# Variants of a minibinder against bacterial ribonuclease HII

The binder covers a surface of ribonuclease HII made mostly of loops and helices, where a tyrosine-bearing loop and a glycine-rich loop offer exposed backbone and several lysines and acidic residues supply charge.

Target sequence: MISRKEFDNTIKQKYNVKLISGSDESGRGCIAGPLVAASVILKDDYFNSKIKDSKLLSSKLREQLFDEIINNCLAYQIRIVSAKQVDQLNPLQASLQAIQQTIQKLKIKPELALIDGNKNIDLKDYKSICIIKGDDKSFSISCASILAKVTRDKILNELSLKYPMYGFDKHKGYCTQFHLQAVKKYGVIENVHRKSYKPILQILNNSKN

Starting binder, 66 residues in three helices: MDEFFIQVQAVVRLLARRAGASDLDDLAVAVQEVLDDGDVAPGDLSEEELLLLIARYNRRQRRRRQ

Backbone model:
């Protein structure tokens, strides 16, 4: 198995490019909270072996690495998509459009954008490839994963202070038994819960009957 | 009931038996975080992914005890 940095270097050699970006999103599957996308271009000599899939890191370490990545990048962009906007599009399109916007808004244009996942994004004037399980394979995507996850977790922690009965600080907006029980008892929160997601929609439909 | 969430709960119950876990909601979060990036059905999680989920759950439980 090659390092995540070696993976990025192999991609640069394969595509004959010097400047790459990594992109990822957090929260597409959540029934509450925003979807957050991030893109980053790292300094060529930056590497940290502790950077791996953001879901494998402690929250304290993720927050420390967030700051380190920002201090060692050439450019980054973070896009926050509200629950209402996710409902207006759909989960997949919200993710793909958010990722596209973070790439297009980078202050430095990457020669090749590495995007986590298996869905192509047709970016005019940009070259991109999808990397399946890219947050496990690519250093640049792993860094983007951390930027998105830390940003989203902070927003969910703030929601937990405003709405303490829903458990946002623990489930981070995912569908758990506690979360669903809280929604049934205290209600769906406008522009926090994603009304188009089946667990929420089912609660709303049952209350109309 | 939502079919996706029913499938997630099935995987959570399997993992709970293997790990002796009591915090099923914490397992449900961990499972959904893995599924979130890949458009992967809960039944398509590999044995390696399941073992990583168990390790992640155990690490979270150790932190809560400290």
């Amino acid at each position: 198995m090659i390092s995540r940095k070696e993976f990025d270097n192999t991609i640069k050699q394969k595509y004959n490019v010097k400047l790459i970006s990594g992109s990822d999103e957090s929260g597409r599957g959540c029934i509450a909270g925003p979807l957050v996308a991030a893109s980053v271009i790292l300094k060529d000599d930056y590497f940290n072996s502790k950077i791996k899939d953001s879901k494998l890191l402690s929250s304290k370490l993720r927050e420390q690495l967030f700051d380190e990545i920002i201090n060692n990048c050439l450019a980054y962009q973070i896009r926050i998509v509200s629950a209402k906007q996710v409902d207006q599009l759909n989960p997949l399109q919200a993710s793909l459009q958010a990722i596209q916007q973070t790439i297009q808004k980078l202050k430095i244009k990457p020669e090749l954008a590495l995007i986590d996942g298996n869905k192509n994004i047709d970016l005019k004037d940009y070259k991109s490839i999808c990397i399946i399980k890219g947050d496990d394979k690519s250093f640049s995507i792993s860094c983007a994963s951390i930027l998105a996850k830390v940003t989203r977790d902070k927003i969910l922690n703030e929601l937990s202070l405003k709405y303490p009965m829903y458990g946002f600080d623990k489930h981070k907006g995912y569908c758990t038994q506690f979360h669903l029980q809280a929604v049934k008892k205290y209600g769906v929160i406008e522009n926090v819960h994603r009304k188009s997601y089946k667990p929420i929609l089912q609660i709303l439909n049952n209350s109309k009957n | 009931m939502d079919e996706f969430f029913i499938q997630v709960q099935a995987v959570v119950r399997l993992l709970a038996r293997r790990a002796g876990a009591s915090d099923l909601d914490d397992l449900a979060v961990a499972v959904q975080e893995v599924l979130d990036d890949g458009d992967v059905a809960p039944g398509d999680l590999s044995e390696e992914e399941l073992l990583l989920l168990i390790a992640r759950y155990n690490r979270r439980q150790r932190r809560r005890r400290q």

Binder helix 2 runs along target residues Y174 to F178 and reaches target K55 and K149. Binder F5, on helix 1, lies against target C175 and T176, while helix 3 meets target K55, S58 and K133. All structures and binding outcomes here are computed predictions, with no experiment behind them. Each mutant is compared with the parent sequence, meaning the best design so far.

1. Adding E33S to the binder should make binding much weaker. E33, on helix 2, forms a salt bridge with target K149 and rests against target K55 and Y174. With serine there is no reliable bound structure, probably because it lacks both the charge and the reach. E33 stays.

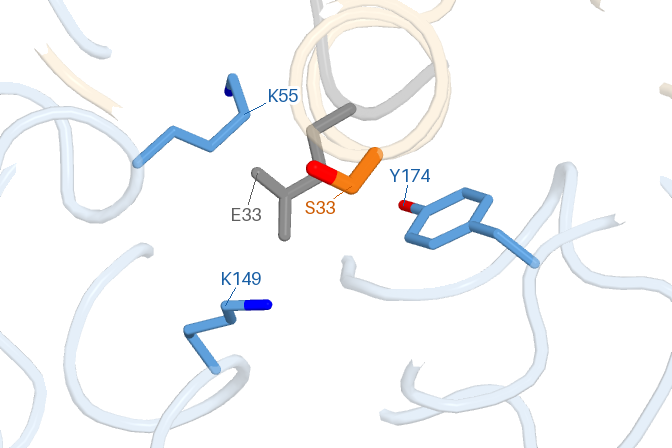
E33S overlaid on the parent pose near target K55, K149 and Y174, with the old side chain gray, the new one orange and target residues blue. The close-ups each come from a single predicted structure, whose polar contacts are dashed; a bond that most other predictions lack is treated as absent in the text.

2. In the Q32V mutant, the predicted interaction is greatly weakened. Q32, on helix 2, lies along target Y174 and C175 and hydrogen bonds to the C175 backbone. Valine cannot make that bond and suits a helix less well, which may be why the binder finds no convincing placement.

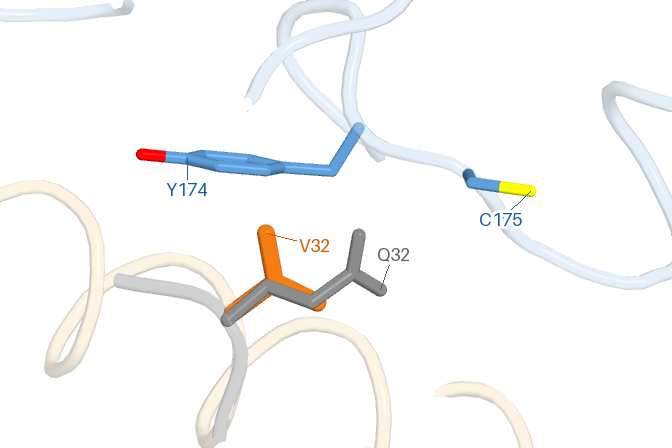
Q32V overlaid on the parent pose, beside target Y174 and C175.

3. Mutant D25Y behaves in the model as a badly compromised binder. D25, on helix 2, hydrogen bonds to the backbone of target Q177 and F178, much as a carboxylate caps the start of a helix. A bulky tyrosine presumably cannot do this, and the docking becomes uncertain.

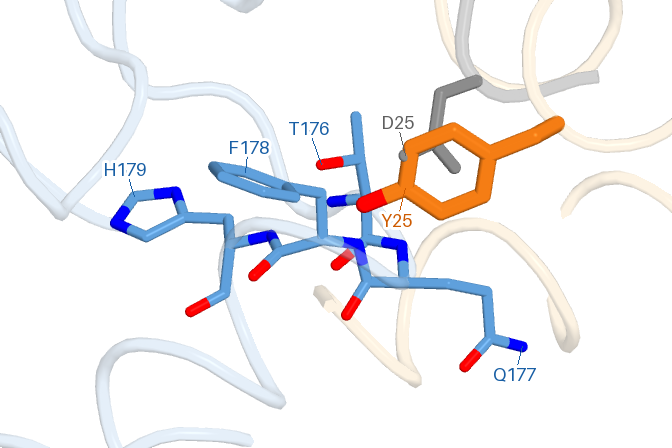
D25Y overlaid on the parent pose, beside target T176 to H179.

4. The G38N, R63E mutant is predicted to bind better. On helix 3, E63 keeps the arginine's contact with target S58 and adds a hydrogen bond to the S59 backbone, while binder R59 now engages target L56 and L57. On helix 2, N38 brushes target K133 and D135, where glycine had no lasting contact. Either edit could be responsible, and both enter the parent sequence.

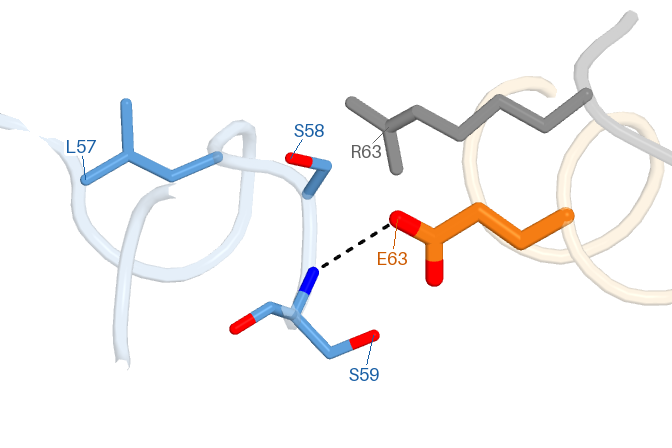
R63E beside target L57, S58 and S59.

5. Carrying E63A, the binder is expected to be weaker than the parent sequence. Alanine still touches target S58 but loses the bond to S59. Binder R59 also lets go of target L57, and binder R60 of the target K170 backbone, so a hydrogen-bonding side chain here seems to help seat helix 3. E63 stays.

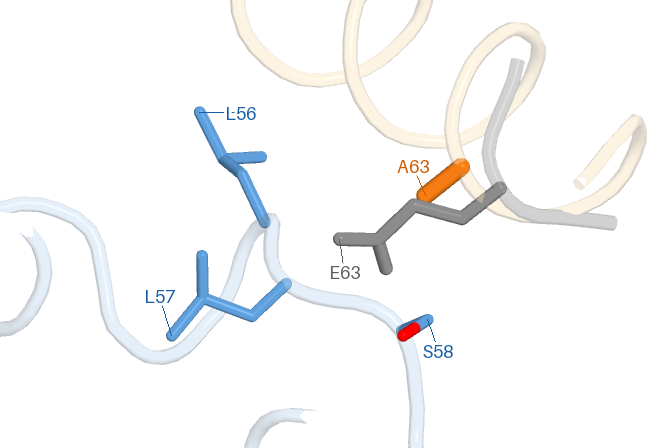
E63A near target L56, L57 and S58, with the old binder laid onto the new pose.

6. For D2S with E33D, the prediction is severely impaired binding, with no dependable pose. In the parent sequence, D2 in the N-terminal loop leans on target K198 and P199, and E33 pairs with target K149. Aspartate keeps the charge but may fall short of the lysine, although the change at position 2 could also be to blame.

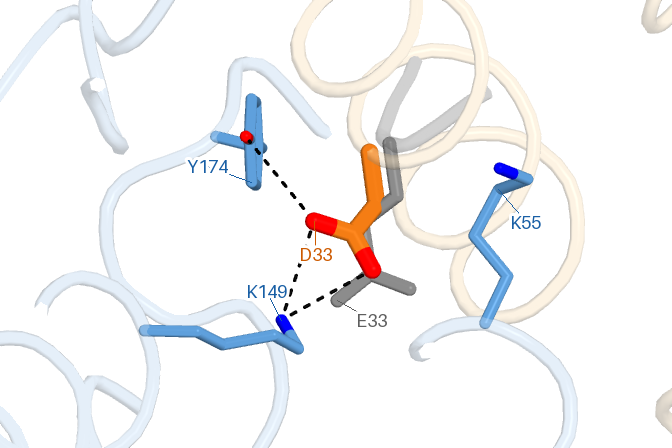
E33D with target K55, K149 and Y174.

7. Adding F5M and V29E should weaken binding greatly. F5 covers target C175, T176 and L180, and V29, on helix 2, sits against the rings of target H171 and Y174. The mutant cannot be placed with confidence, plausibly because it loses an aromatic ring, puts a charge in a sheltered spot, or both.

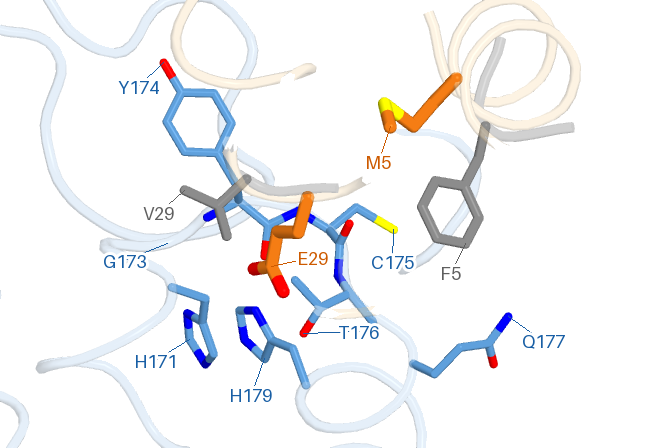
F5M and V29E overlaid on the parent pose, near target H171, Y174, C175 and T176.

8. In the L52E, R59A mutant, the modelled interaction is strengthened. Both edits are on helix 3. A59 gives up the arginine's backbone bond to target L56 and its contact with L57, but still touches L56, now joined by binder A55. Perhaps the smaller residue lets the helix settle closer. E52 replaces a leucine with no steady partner and approaches the like charge of target D136, hardly an obvious benefit. Both are carried forward.

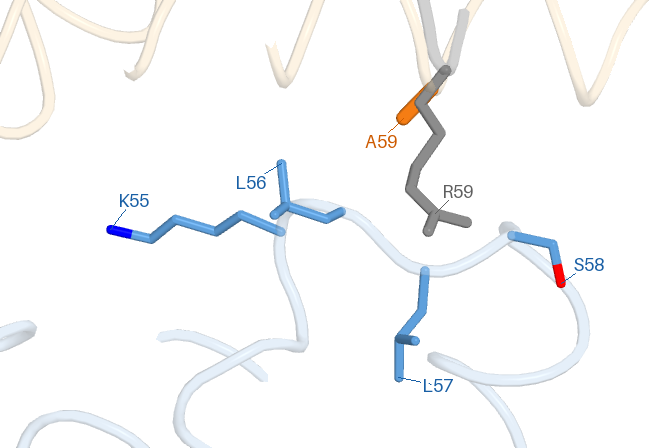
R59A beside target K55 to S58.

9. Mutant D2W, D25Y is computed to be a much poorer binder, without a trustworthy bound structure. The edits put at risk D2's contacts with target K198, P199 and Q202, and D25's bonds to the backbone of target Q177 and F178. D25Y is damaging enough alone, so this says little about the tryptophan.

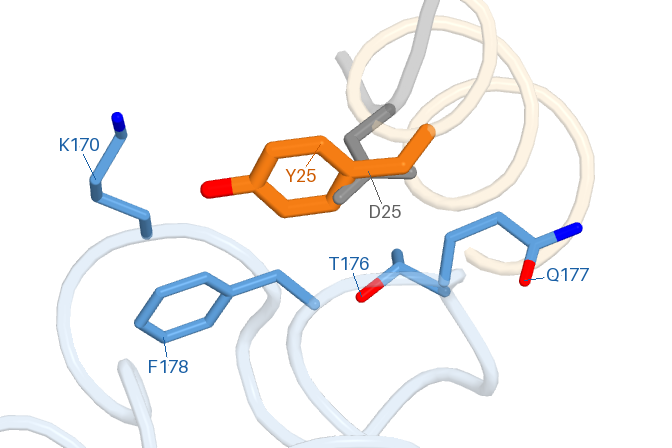
D25Y overlaid on the parent pose, near target K170 and T176 to F178.

10. The D37E, E49F mutant is predicted to bind far worse. D37, on helix 2, forms a salt bridge with target K55, as does E49, on helix 3, with target K133. Phenylalanine cannot pair with a lysine, and a longer acid at 37 might crowd target D135. With no credible pose, the two effects cannot be separated.

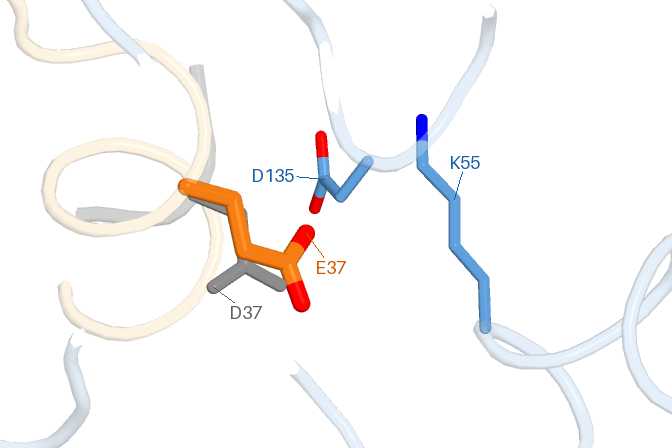
D37E with target K55 and D135.

11. Carrying F5L and Q32R, the binder is expected to be far weaker, and its placement is unresolved. Leucine offers less flat surface than F5 presents to target C175, T176, Q177 and L180. Arginine may fail to reproduce Q32's bond to the target C175 backbone. Either could explain the loss.

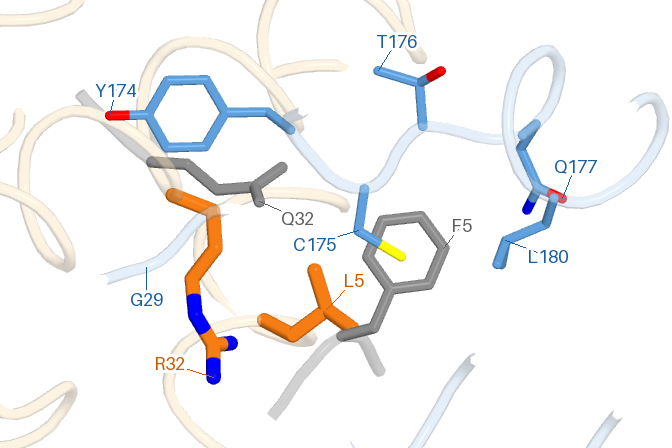
F5L and Q32R overlaid on the parent pose, near target Y174 to Q177 and L180.

12. For M1E with D37T, the model gives sharply impaired binding. T37 only grazes target K55 and D135, so the salt bridge is gone, and E1 loses the methionine's faint contact with target Q202. The binder shifts: its D2 leaves target P199 and Q202, and its F5 trades target T176 for P199. The lost bridge seems the likelier cause, though it is not isolated.

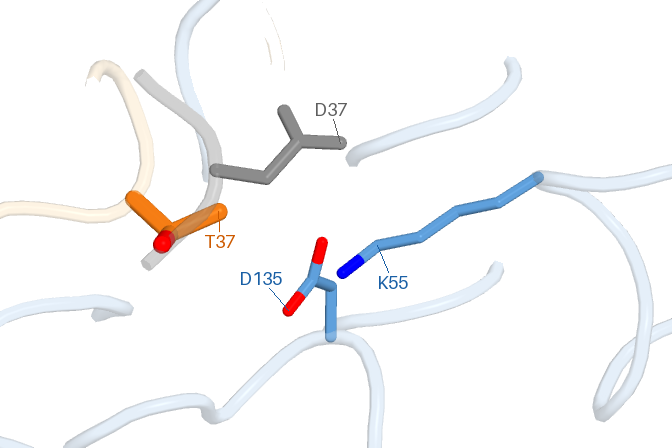
D37T with target K55 and D135.

13. Adding L51Q should make binding tighter. Neither residue at this helix 3 position makes a persistent contact with the target, so the interface does not explain the gain. Q51 joins the parent sequence.

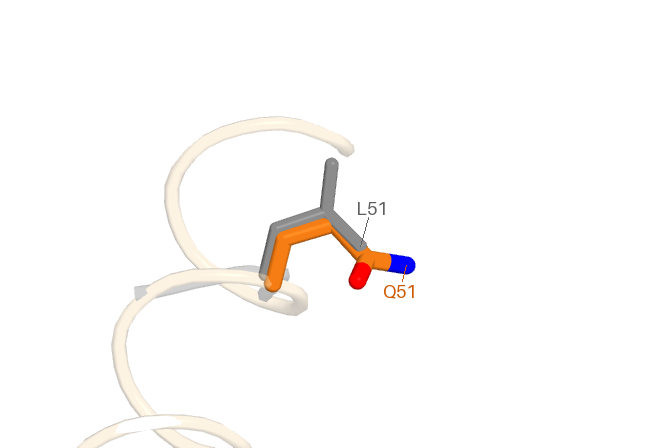
L51Q, with no target residue near enough to draw.

14. In the Q32Y, E63A mutant, the predicted interaction is much weakened. Y32 retains the contacts with target Y174 and C175, backbone bond included, but A63 loses target S58 and S59. Binder D2 again leaves target P199 and Q202, and binder F5 exchanges target T176 for P199. E63A is unfavorable alone in an earlier parent, and the tyrosine's bulk may add to that cost.

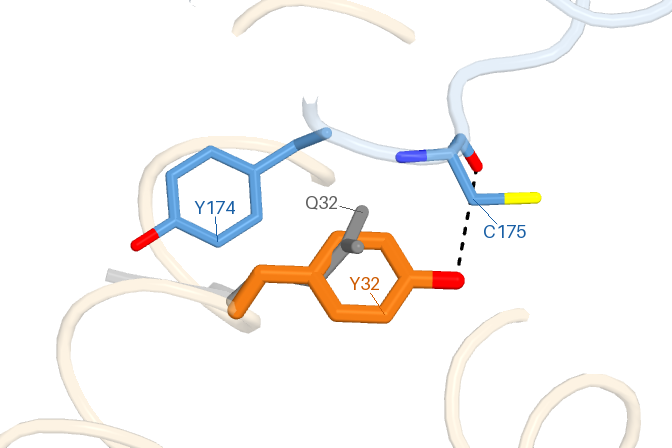
Q32Y beside target Y174 and C175.

15. Mutant D39Q, L53I behaves in the model as an improved binder. Loop residue 39 exchanges a salt bridge with target R28 for glancing contacts with R28, G117 and N118, so that bridge appears dispensable. Position 53, on helix 3, has no steady target contact before or after, but nearby binder R56 gains one with target L56. That may contribute, and both edits are kept.

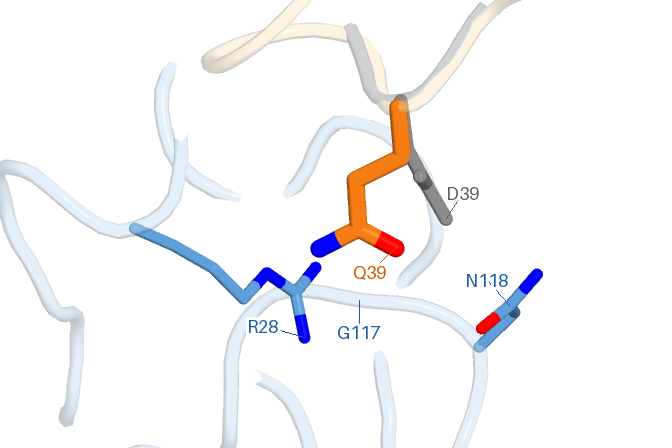
D39Q with target R28, G117 and N118.

16. Carrying Q32W and D36Q, the binder is predicted to be weaker than the parent sequence. W32 preserves the glutamine's contacts. Q36, on helix 2, still hydrogen bonds to target Y174 but no longer nestles against it, and swaps the target G29 backbone for target E25. Binder D23 gains a salt bridge with target K170, apparently too little to offset this and the loosening of binder D2 and F5.

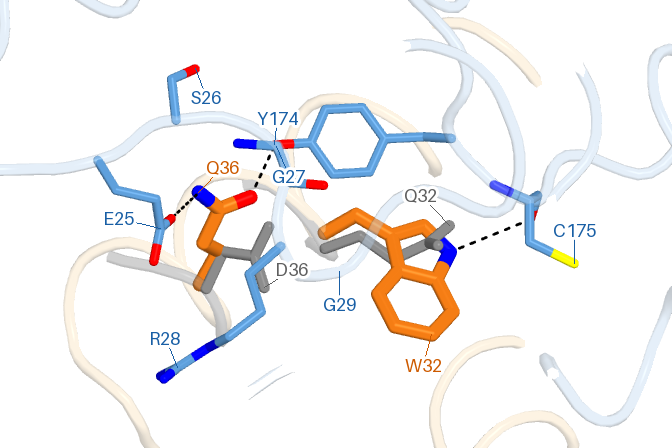
Q32W and D36Q with target E25 to G29, Y174 and C175.

17. For E63Q with R64W, predicted binding is essentially unaltered. Q63 keeps a hydrogen bond to target S59, though not to its backbone, and loses S58. W64, on helix 3, lies against target K170 without the arginine's like charge, and binder D23 pairs with that lysine. Gains and losses may cancel, and the parent sequence stands.

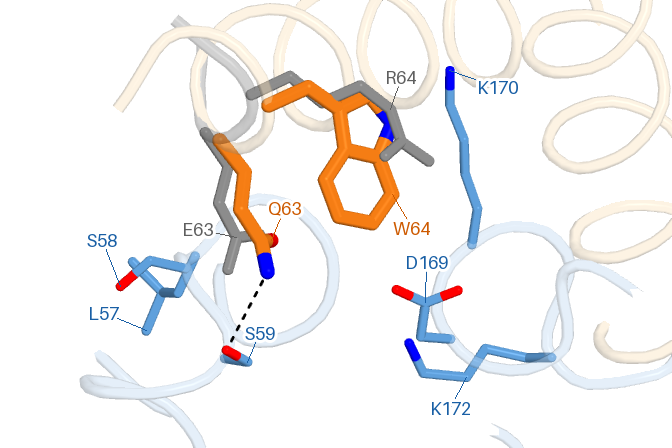
E63Q and R64W near target S58, S59 and K170.

The best design is mutant 15, which carries G38N, D39Q, L51Q, L52E, L53I, R59A and R63E. Its interface is modelled with confidence, and it is predicted to bind far better than the start.

Final sequence: MDEFFIQVQAVVRLLARRAGASDLDDLAVAVQEVLDDNQVAPGDLSEEELQEIIARYNARQRERRQ

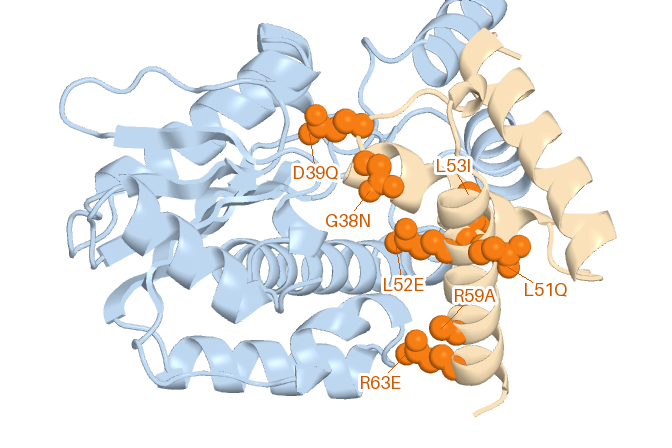
The final complex, with the target pale blue, the binder pale orange and side chains that differ from the start as orange spheres.

The predictions favor a binder whose helix 2 fits closely along target Y174 to F178. The clearest preferences are aspartate at 25 and glutamine at 32 for backbone hydrogen bonds, and glutamate at 33 to reach target K149. Paired edits suggest, less firmly, keeping an aromatic ring at 5, a small hydrophobic residue at 29, aspartates at 2, 36 and 37, and glutamate at 49.

On helix 3, they favor a residue at 63 that can hydrogen bond to target S59, and they accommodate alanine at 59 against target L56. They argue against trimming 33 or 63 to a small neutral residue, placing bulky rings at 25 or probably 32, and giving up the acids that face target K55 and K133.